Redesigning a minibinder for a bacterial ArsR/SmtB metalloregulator

The target is a bacterial metalloregulatory transcription factor of the ArsR/SmtB family.

Target sequence: MQEIARFHKLLSDEARLRILWLLFNRRELCVCDITAVLGITQSKASRHLAALRVAGLVRDRRAGTWMYYGLEKPVEPGPRAALAALKNQLARDPEAGALLARLEGCRGGAAGTLACAPGTAARRPATRKDRT

Starting binder sequence: QSARYKAYTMARDFKNAAESAGDEELMKLVGRYYLKFMKADALGDEELFAREFKRHGRRLIRRFKRIAKRKGLNADAIIAAMEALLQ

Computed backbone of the complex, before any changes:
């Protein structure tokens, strides 16, 4: 009973739900992505990621200065099914699209140029092909 | 919008720009300043962090611009956006 309760208490935090949503949609995130997208302090983001890591839901990787986090799939069927259901619920949340748009930010720079158009969380300019 | 929000937005946006250009020198530069923001953040003093952000943020913008220019990368848009964060 206690392990089930801990798992659900972990998922009852809005910031951790937003972090999980981003991780469902990106193989890896750095802490800087999370602080920028969620508008929370670096220390709060780190505490949430630590809680998720202790629970075995995220793994970390260091690349020089940058720490990256990715989802770690639960081995046990119960938690795995719960996480899959959570992903489906989060996909229907009114914020889901806006969070992913903020995550994209300035990533679409042209070859040989660095670009970060005003309103960086918005959709790409219409002149580009296909959007996911 | 707090100085912390601005500093971490600056670090993220510069990192993403450097990453999209595939430039390791710019990635390392931004990483150094991200660490400076984290060190200032750990002190827990809001006014000190705001001063450190303005000081380090100006240096990061200047150095990013210089490196981008040397490498033939057009950084005008991101530099203007990041200068606006320092206002």
């Amino acid at each position: 009973m206690q392990e089930i309760a801990r798992f659900h208490k972990l998922l009852s935090d809005e910031a951790r739900l937003r972090i999980l949503w981003l991780l469902f949609n990106r193989r890896e995130l750095c802490v800087c992505d999370i602080t920028a997208v969620l508008g929370i302090t670096q220390s709060k983001a780190s505490r949430h990621l630590a809680a998720l890591r202790v629970a075995g839901l995220v793994r970390d990787r260091r690349a020089g200065t940058w720490m990256y986090y990715g989802l770690e799939k639960p081995v046990e069927p119960g938690p795995r099914a719960a996480l899959a259901a959570l992903k489906n619920q989060l996909a229907r949340d009114p914020e889901a699209g806006a969070l992913l748009a903020r995550l994209e930010g300035c990533r679409g720079g042209a070859a040989g140029t660095l670009a970060c158009a005003p309103g960086t969380a918005a959709r790409r300019p219409a002149t580009r092909k296909d959007r996911t | 919008q707090s100085a912390r929000y601005k500093a971490y937005t600056m670090a993220r946006d510069f990192k993403n720009a450097a990453e999209s250009a595939g430039d390791e020198e710019l990635m390392k530069l931004v990483g150094r300043y991200y660490l400076k923001f984290m060190k200032a953040d750990a002190l827990g003093d809001e006014e000190l962090f705001a001063r450190e952000f303005k000081r380090h943020g100006r240096r990061l913008i200047r150095r990013f611009k210089r490196i981008a220019k040397r490498k033939g990368l057009n950084a005008d848009a991101i530099i203007a956006a990041m200068e606006a964060l320092l206002q």

All structures and binding outcomes here are computed predictions, not measurements.

We begin with K15M, in the binder's first helix. The predicted verdict is a loss. The lysine lies against target C30, C32 and W66, close to the like charge of target R107. Methionine removes that repulsion, yet the variant cannot be placed reliably on the target. Lysine presumably contributes more than its charge costs. The starting design remains the current lead.

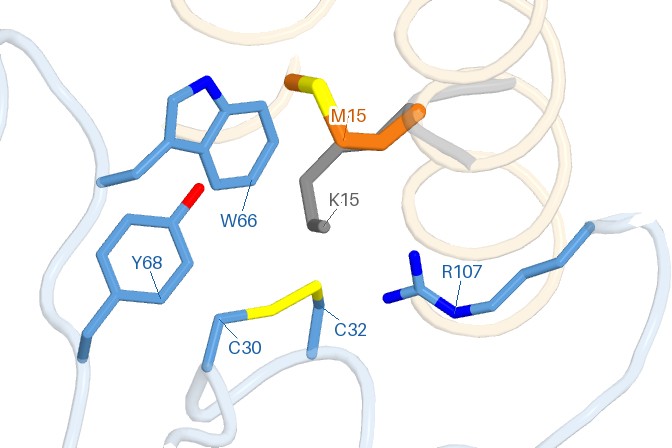
K15M laid onto the earlier pose, with the old side chain gray, the new one orange, and target C30, C32, W66 and R107 blue. The close-ups each come from a single predicted structure, whose polar contacts are dashed; some don't hold up in repeat predictions, and the text doesn't count them.

Applied to this binder, Y34V in helix 2 is predicted to be detrimental to binding. The tyrosine rests against target C32 and W66, and with valine no dependable binding arrangement emerges. A short, branched side chain probably cannot cover the surface that an aromatic ring does, so tyrosine stays.

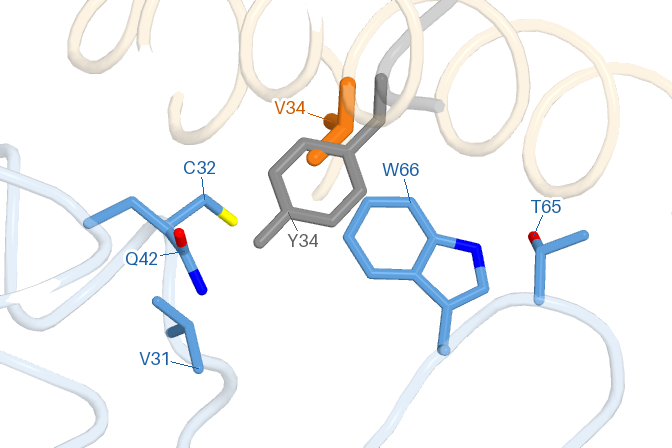
Y34V near target C32, T65 and W66.

The binder bearing K15Y/N16K/Y34H is expected to stick less well than the current lead. Besides altering both previous positions, this round replaces binder N16, which hydrogen-bonds to target R107, with a positive charge that could repel the arginine. The modelled complex is too uncertain to confirm that, and none of the three changes can be blamed individually.

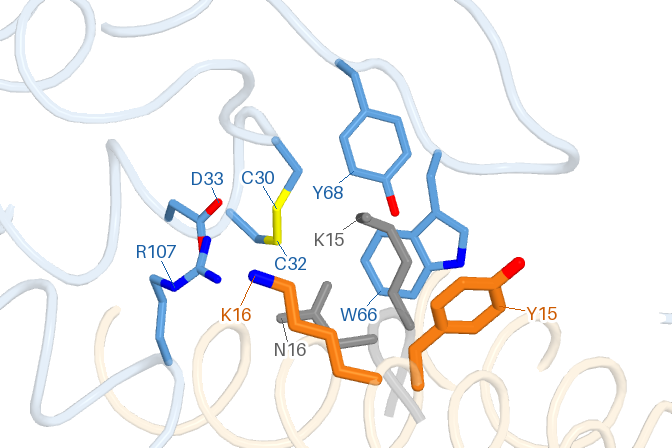
K15Y and N16K beside target C32, W66 and R107.

The A18N/L26M substitution reduces predicted affinity. Binder A18 in helix 1 and L26 in helix 2 only graze target L114, so their contacts do little to explain why the variant has no convincing fit. One possibility is that the changes disturb the binder's own helix packing. Both are dropped.

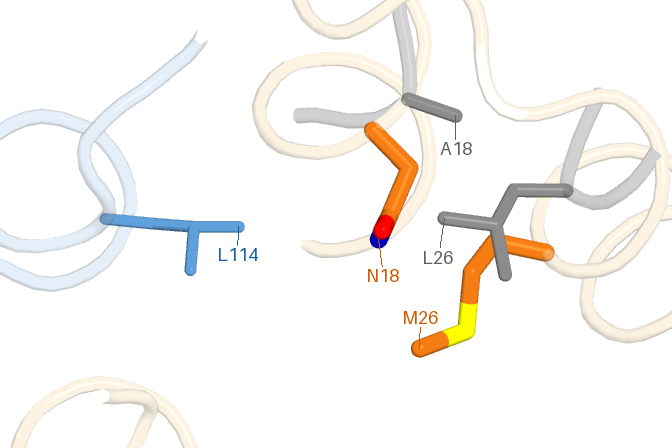
A18N/L26M near target L114.

Next comes L35K; relative to the current lead, predicted binding improves. At this helix 2 position, leucine and lysine both lean on target T65, a reminder that lysine has a long hydrocarbon stem beneath its charged tip. The binder shifts, and its D13 and S20 gain hydrogen bonds to the backbone of target C106 and G108, respectively. The benefit may therefore arise away from the changed residue. L35K is carried forward.

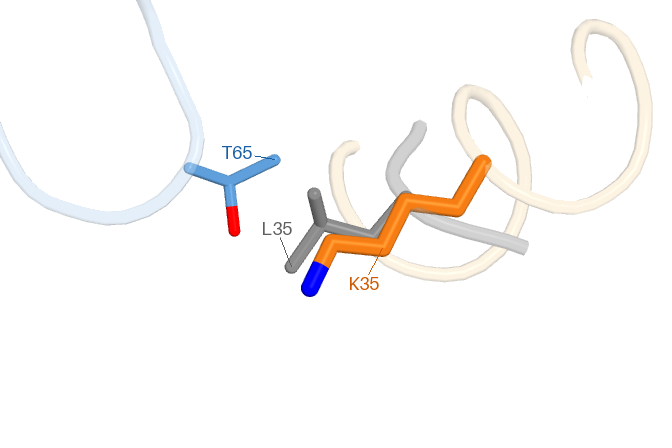
L35K beside target T65.

With Y34L in place, the binder is predicted to underperform the current lead. Leucine is larger than valine, but it too yields no trustworthy complex when it replaces the ring lying on target C32 and W66. Hydrophobicity alone appears insufficient, and tyrosine's size, flat face or hydroxyl may matter.

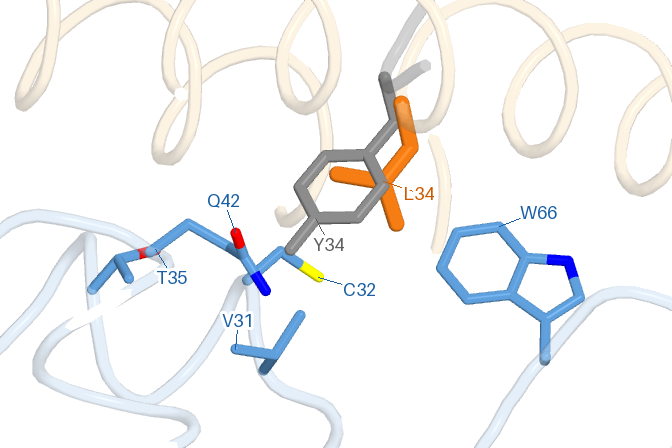
Y34L among target C32, T35 and W66.

Now consider S20T/G31D/L73M. The computed verdict is a loss. Binder S20 hydrogen-bonds to the backbone of target G108, whereas threonine finds no lasting partner. Binder D31 adds hydrogen bonds to target T65 and W66, and M73, in a binder loop, keeps leucine's contact with target L114 but not with G112. The binder also moves, its R12 gaining a salt bridge to target D33 while its K15 leaves target C30 and C32. Attractive new bonds do not guarantee a net gain, and the set is discarded.

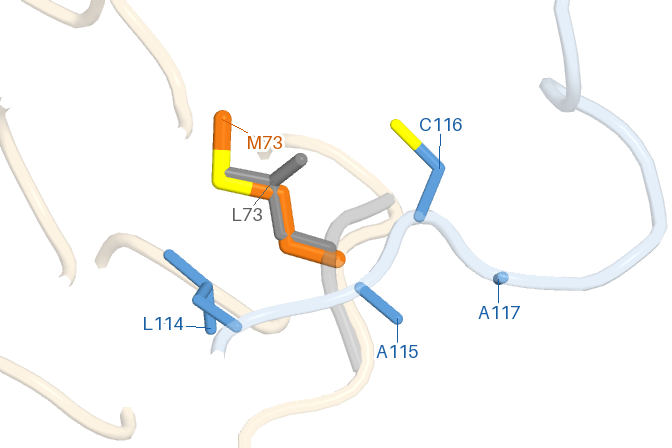
L73M near target L114 through A117, with the old binder laid onto the new pose.

Applied to the current lead, R12Y/E19H/M38Q is predicted to be highly detrimental. Binder R12 touches target C32, D33 and A36 and hydrogen-bonds to the backbone of target R102. Binder E19 bonds to target Y68, and binder M38 meets target Q42. With all three replaced, no reliable placement is found. Removing a positive charge beside the target's acidic D33 is a plausible cost, though this round cannot separate it from the others.

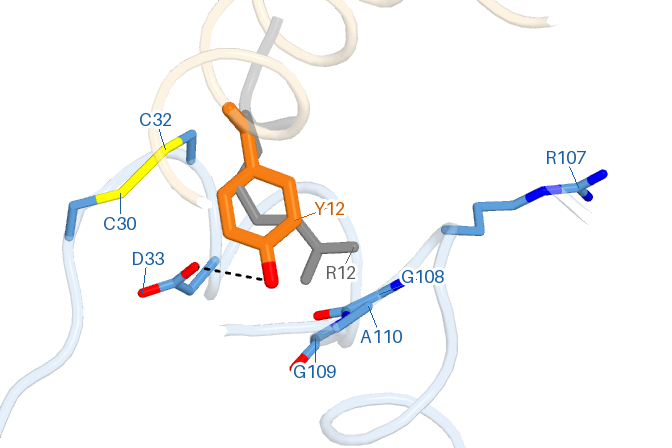
R12Y near target C32, D33 and R107.

The binder bearing D13Q/N16T/A81K is modelled to stick better than the current lead. Binder D13 bonds to the backbone of target C106; the longer glutamine, whose amide can donate hydrogen bonds, also reaches the backbone of target G105 and touches A110. Binder N16 has only glancing contacts by now, while threonine settles against target A110 and A111. In helix 4, lysine reaches the backbone of target G108, where alanine merely brushed target C116. The binder shifts, and its R12 lets go of target A36 and R102. Together the changes seem to hold this flexible stretch of the target better, and all three are kept.

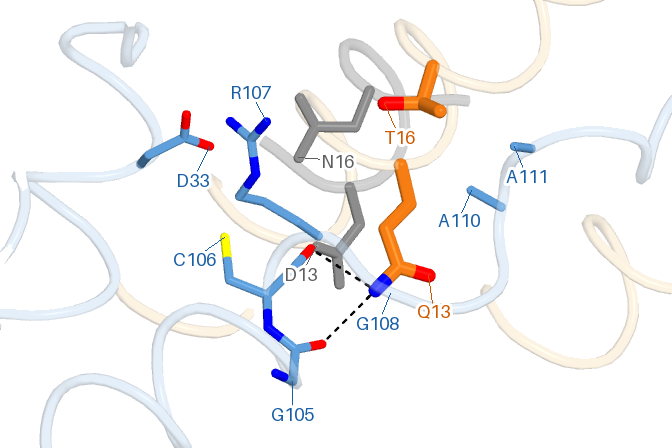
D13Q and N16T with target G105, C106, A110 and A111.

The L73M substitution, now alone, is about neutral for predicted affinity. Either hydrophobic side chain sits against target L114, and an added contact between binder S20 and target A111 brings no clear benefit. The current lead keeps its leucine.

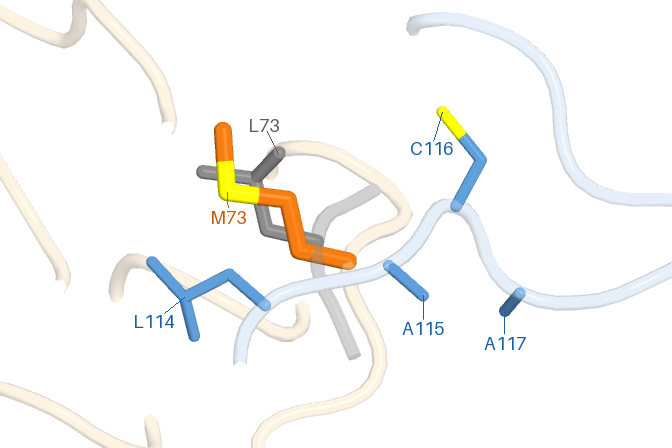
L73M alongside target L114 through A117.

Then comes G31D by itself; relative to the current lead, computed binding improves. Glycine in helix 2 hardly reaches target T65 and W66, while aspartate hydrogen-bonds to W66, whose ring NH is a natural donor for a carboxylate. Elsewhere, binder Y5 gains bonds to the backbone of target R102 and C106, although binder K15 loses its bond to target Y68. G31D is adopted. Its earlier failure in a group probably reflects its companions or the different background.

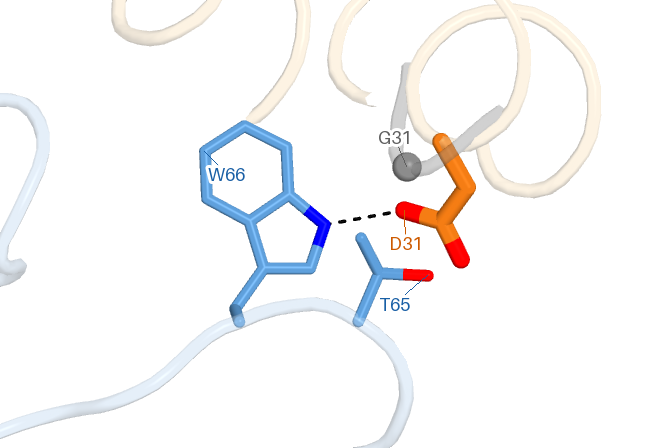
G31D beside target T65 and W66.

With D41A in place, the binder is expected to fall far short of the current lead. This helix 2 aspartate hydrogen-bonds to the backbone of target Q42. Alanine's methyl group cannot do so, and the variant has no well-defined position on the target. Since nothing else changes, the aspartate looks like an important anchor.

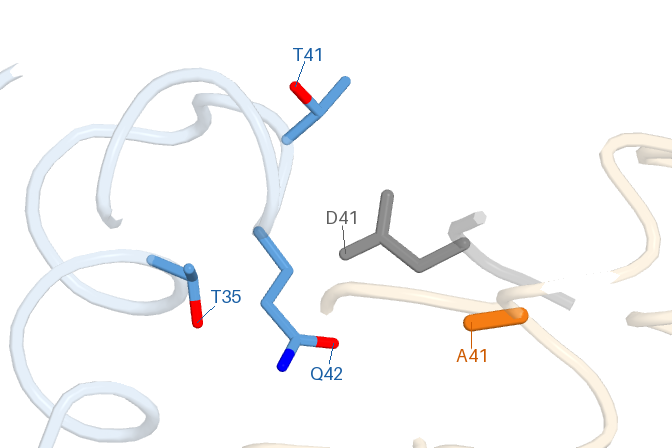
D41A near target T35, T41 and Q42.

We turn to R4S/K81R. The predicted verdict is a large loss. Binder R4 stretches across target T35, I40 and T41, whereas binder K81 now only skims target G108 and A111. Shortening the arginine seems the likelier cause, but the changes come together and leave no credible complex to inspect.

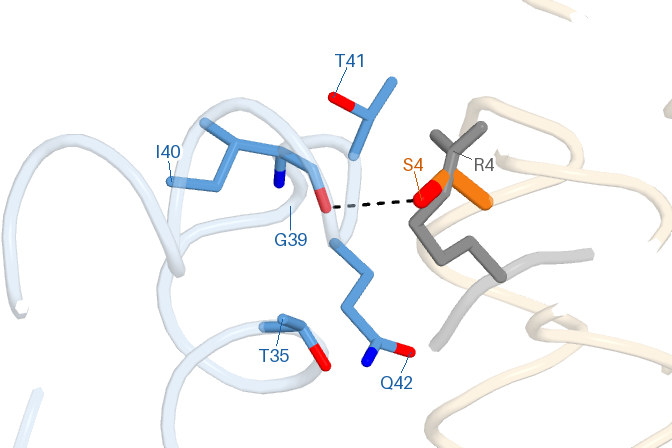
R4S near target T35, I40 and T41.

Applied to the current lead, G72F/L73M is predicted to be beneficial. The binder's loop glycine scarcely meets target A117 and T120. Phenylalanine lies against T120, and its backbone hydrogen-bonds to that of A117. Methionine preserves the contact with target L114, and binder Q13 gains a bond to the backbone of target G108. Because L73M was neutral in an earlier background, phenylalanine probably supplies the gain, although it has not been tested alone. Both changes go forward.

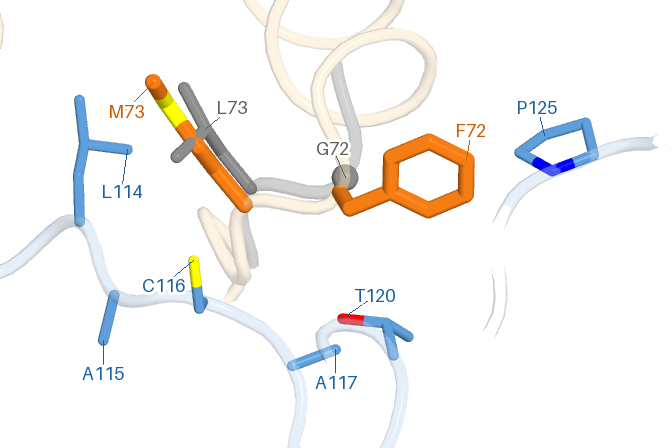
G72F/L73M with target L114, A117 and T120.

The binder bearing Q13M/M73V is expected to stick far less well than the current lead. Methionine at 13 touches target G108 but gives up glutamine's hydrogen bonds to the backbone of target G105, C106 and G108. Valine at 73 trades target L114 for contact with A117 and a backbone bond to A115. Binder T16 also loses target A110 and A111. Either change could be responsible, and neither is kept.

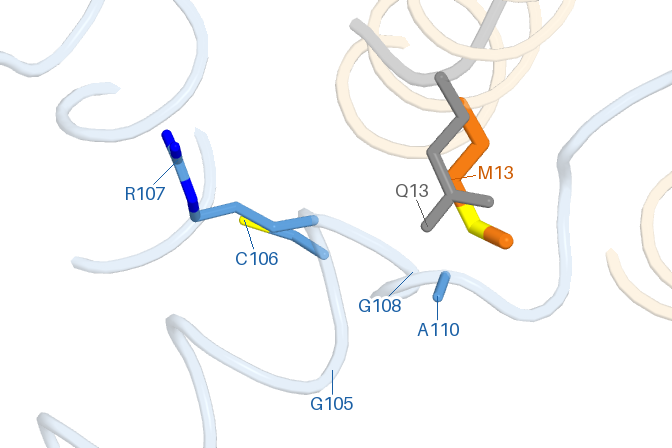
Q13M beside target G105, C106 and G108.

The A17E substitution leaves predicted affinity about unchanged. Like alanine, glutamate in helix 1 touches target L114, and it adds hydrogen bonds to target T113 and the backbone of T113 and L114. However, binder Q13 and T16 both lose target A110, and Q13 loses its bond to target G108. The gains and losses may simply cancel, and alanine stays.

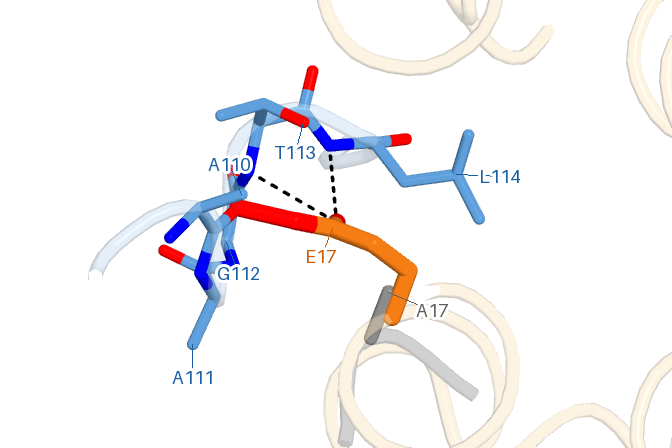
A17E near target A110, T113 and L114.

Next is Q13L; relative to the current lead, modelled binding deteriorates sharply. Leucine lies against target C106 and R107 but has no polar group to replace glutamine's bonds to the target backbone. Farther away, the bonds from binder K15 to target Y68 and from binder F72 to target A117 disappear. This single change suggests that hydrophobic contact cannot substitute for hydrogen bonding here, consistent with the round containing Q13M.

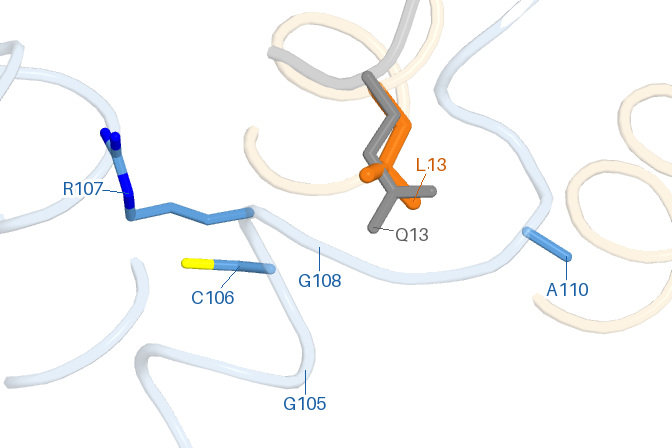
Q13L among target G105, C106, R107 and G108.

With Y5E/Y8N/Y34Q in place, the binder is predicted to underperform the current lead by a wide margin. Binder Y5 covers target A36, R102 and C106, binder Y8 covers target C32 and T35, and binder Y34 covers target C32, T65 and W66. The smaller polar replacements give no dependable complex, plausibly because so much aromatic surface is gone, though the share of each is unknown.

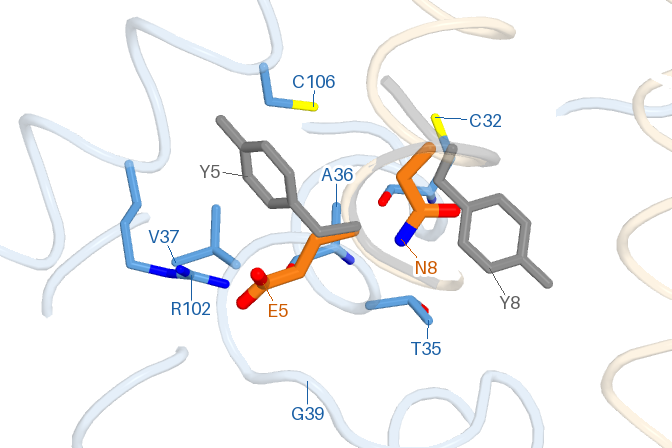
Y5E and Y8N laid onto the earlier pose, near target C32, T35, A36, R102 and C106.

The best design overall carries D13Q/N16T/G31D/L35K/G72F/L73M/A81K. It is predicted to bind far better than the starting design, and its interface is modelled with confidence.

Final binder sequence: QSARYKAYTMARQFKTAAESAGDEELMKLVDRYYKKFMKADALGDEELFAREFKRHGRRLIRRFKRIAKRKFMNADAIIAKMEALLQ

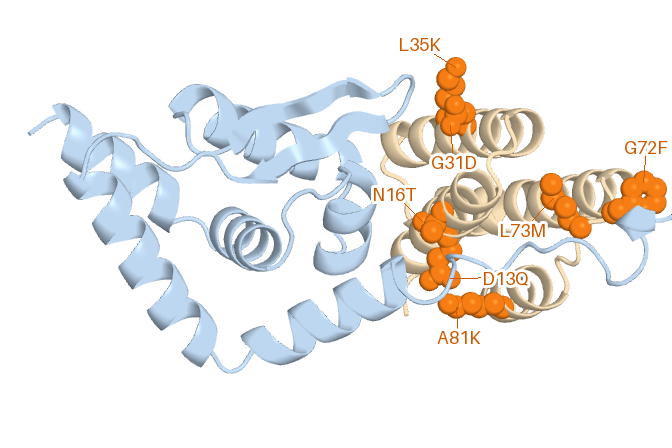
The whole final complex, with the target pale blue, the binder pale orange, and side chains that differ from the start as orange spheres.

For this target, the predictions favor broad or long side chains over the surface around target C32, T35 and W66. Tyrosine at binder position 34 and lysine at 15 are supported by single changes. Binder R4, Y5, Y8 and R12, the last paired with target D33, also look valuable, but were replaced only in groups. Along helix 2, the predictions favor aspartate at 31 for target W66, lysine at 35 beside target T65, and aspartate at 41 for the backbone of target Q42.

The target's stretch from G105 to T120 is rich in glycine and alanine, and appears to reward partners for its backbone. Glutamine at binder position 13 is the clearest case, with T16 and K81 favored as part of the same set. The predictions also favor leucine or methionine at binder 73 against target L114, and probably phenylalanine at 72 against target T120. They argue against aliphatic replacements at binder 13 and 34, methionine at 15 and alanine at 41, and they show no reward for new hydrogen bonds at 17 that come at the expense of existing contacts.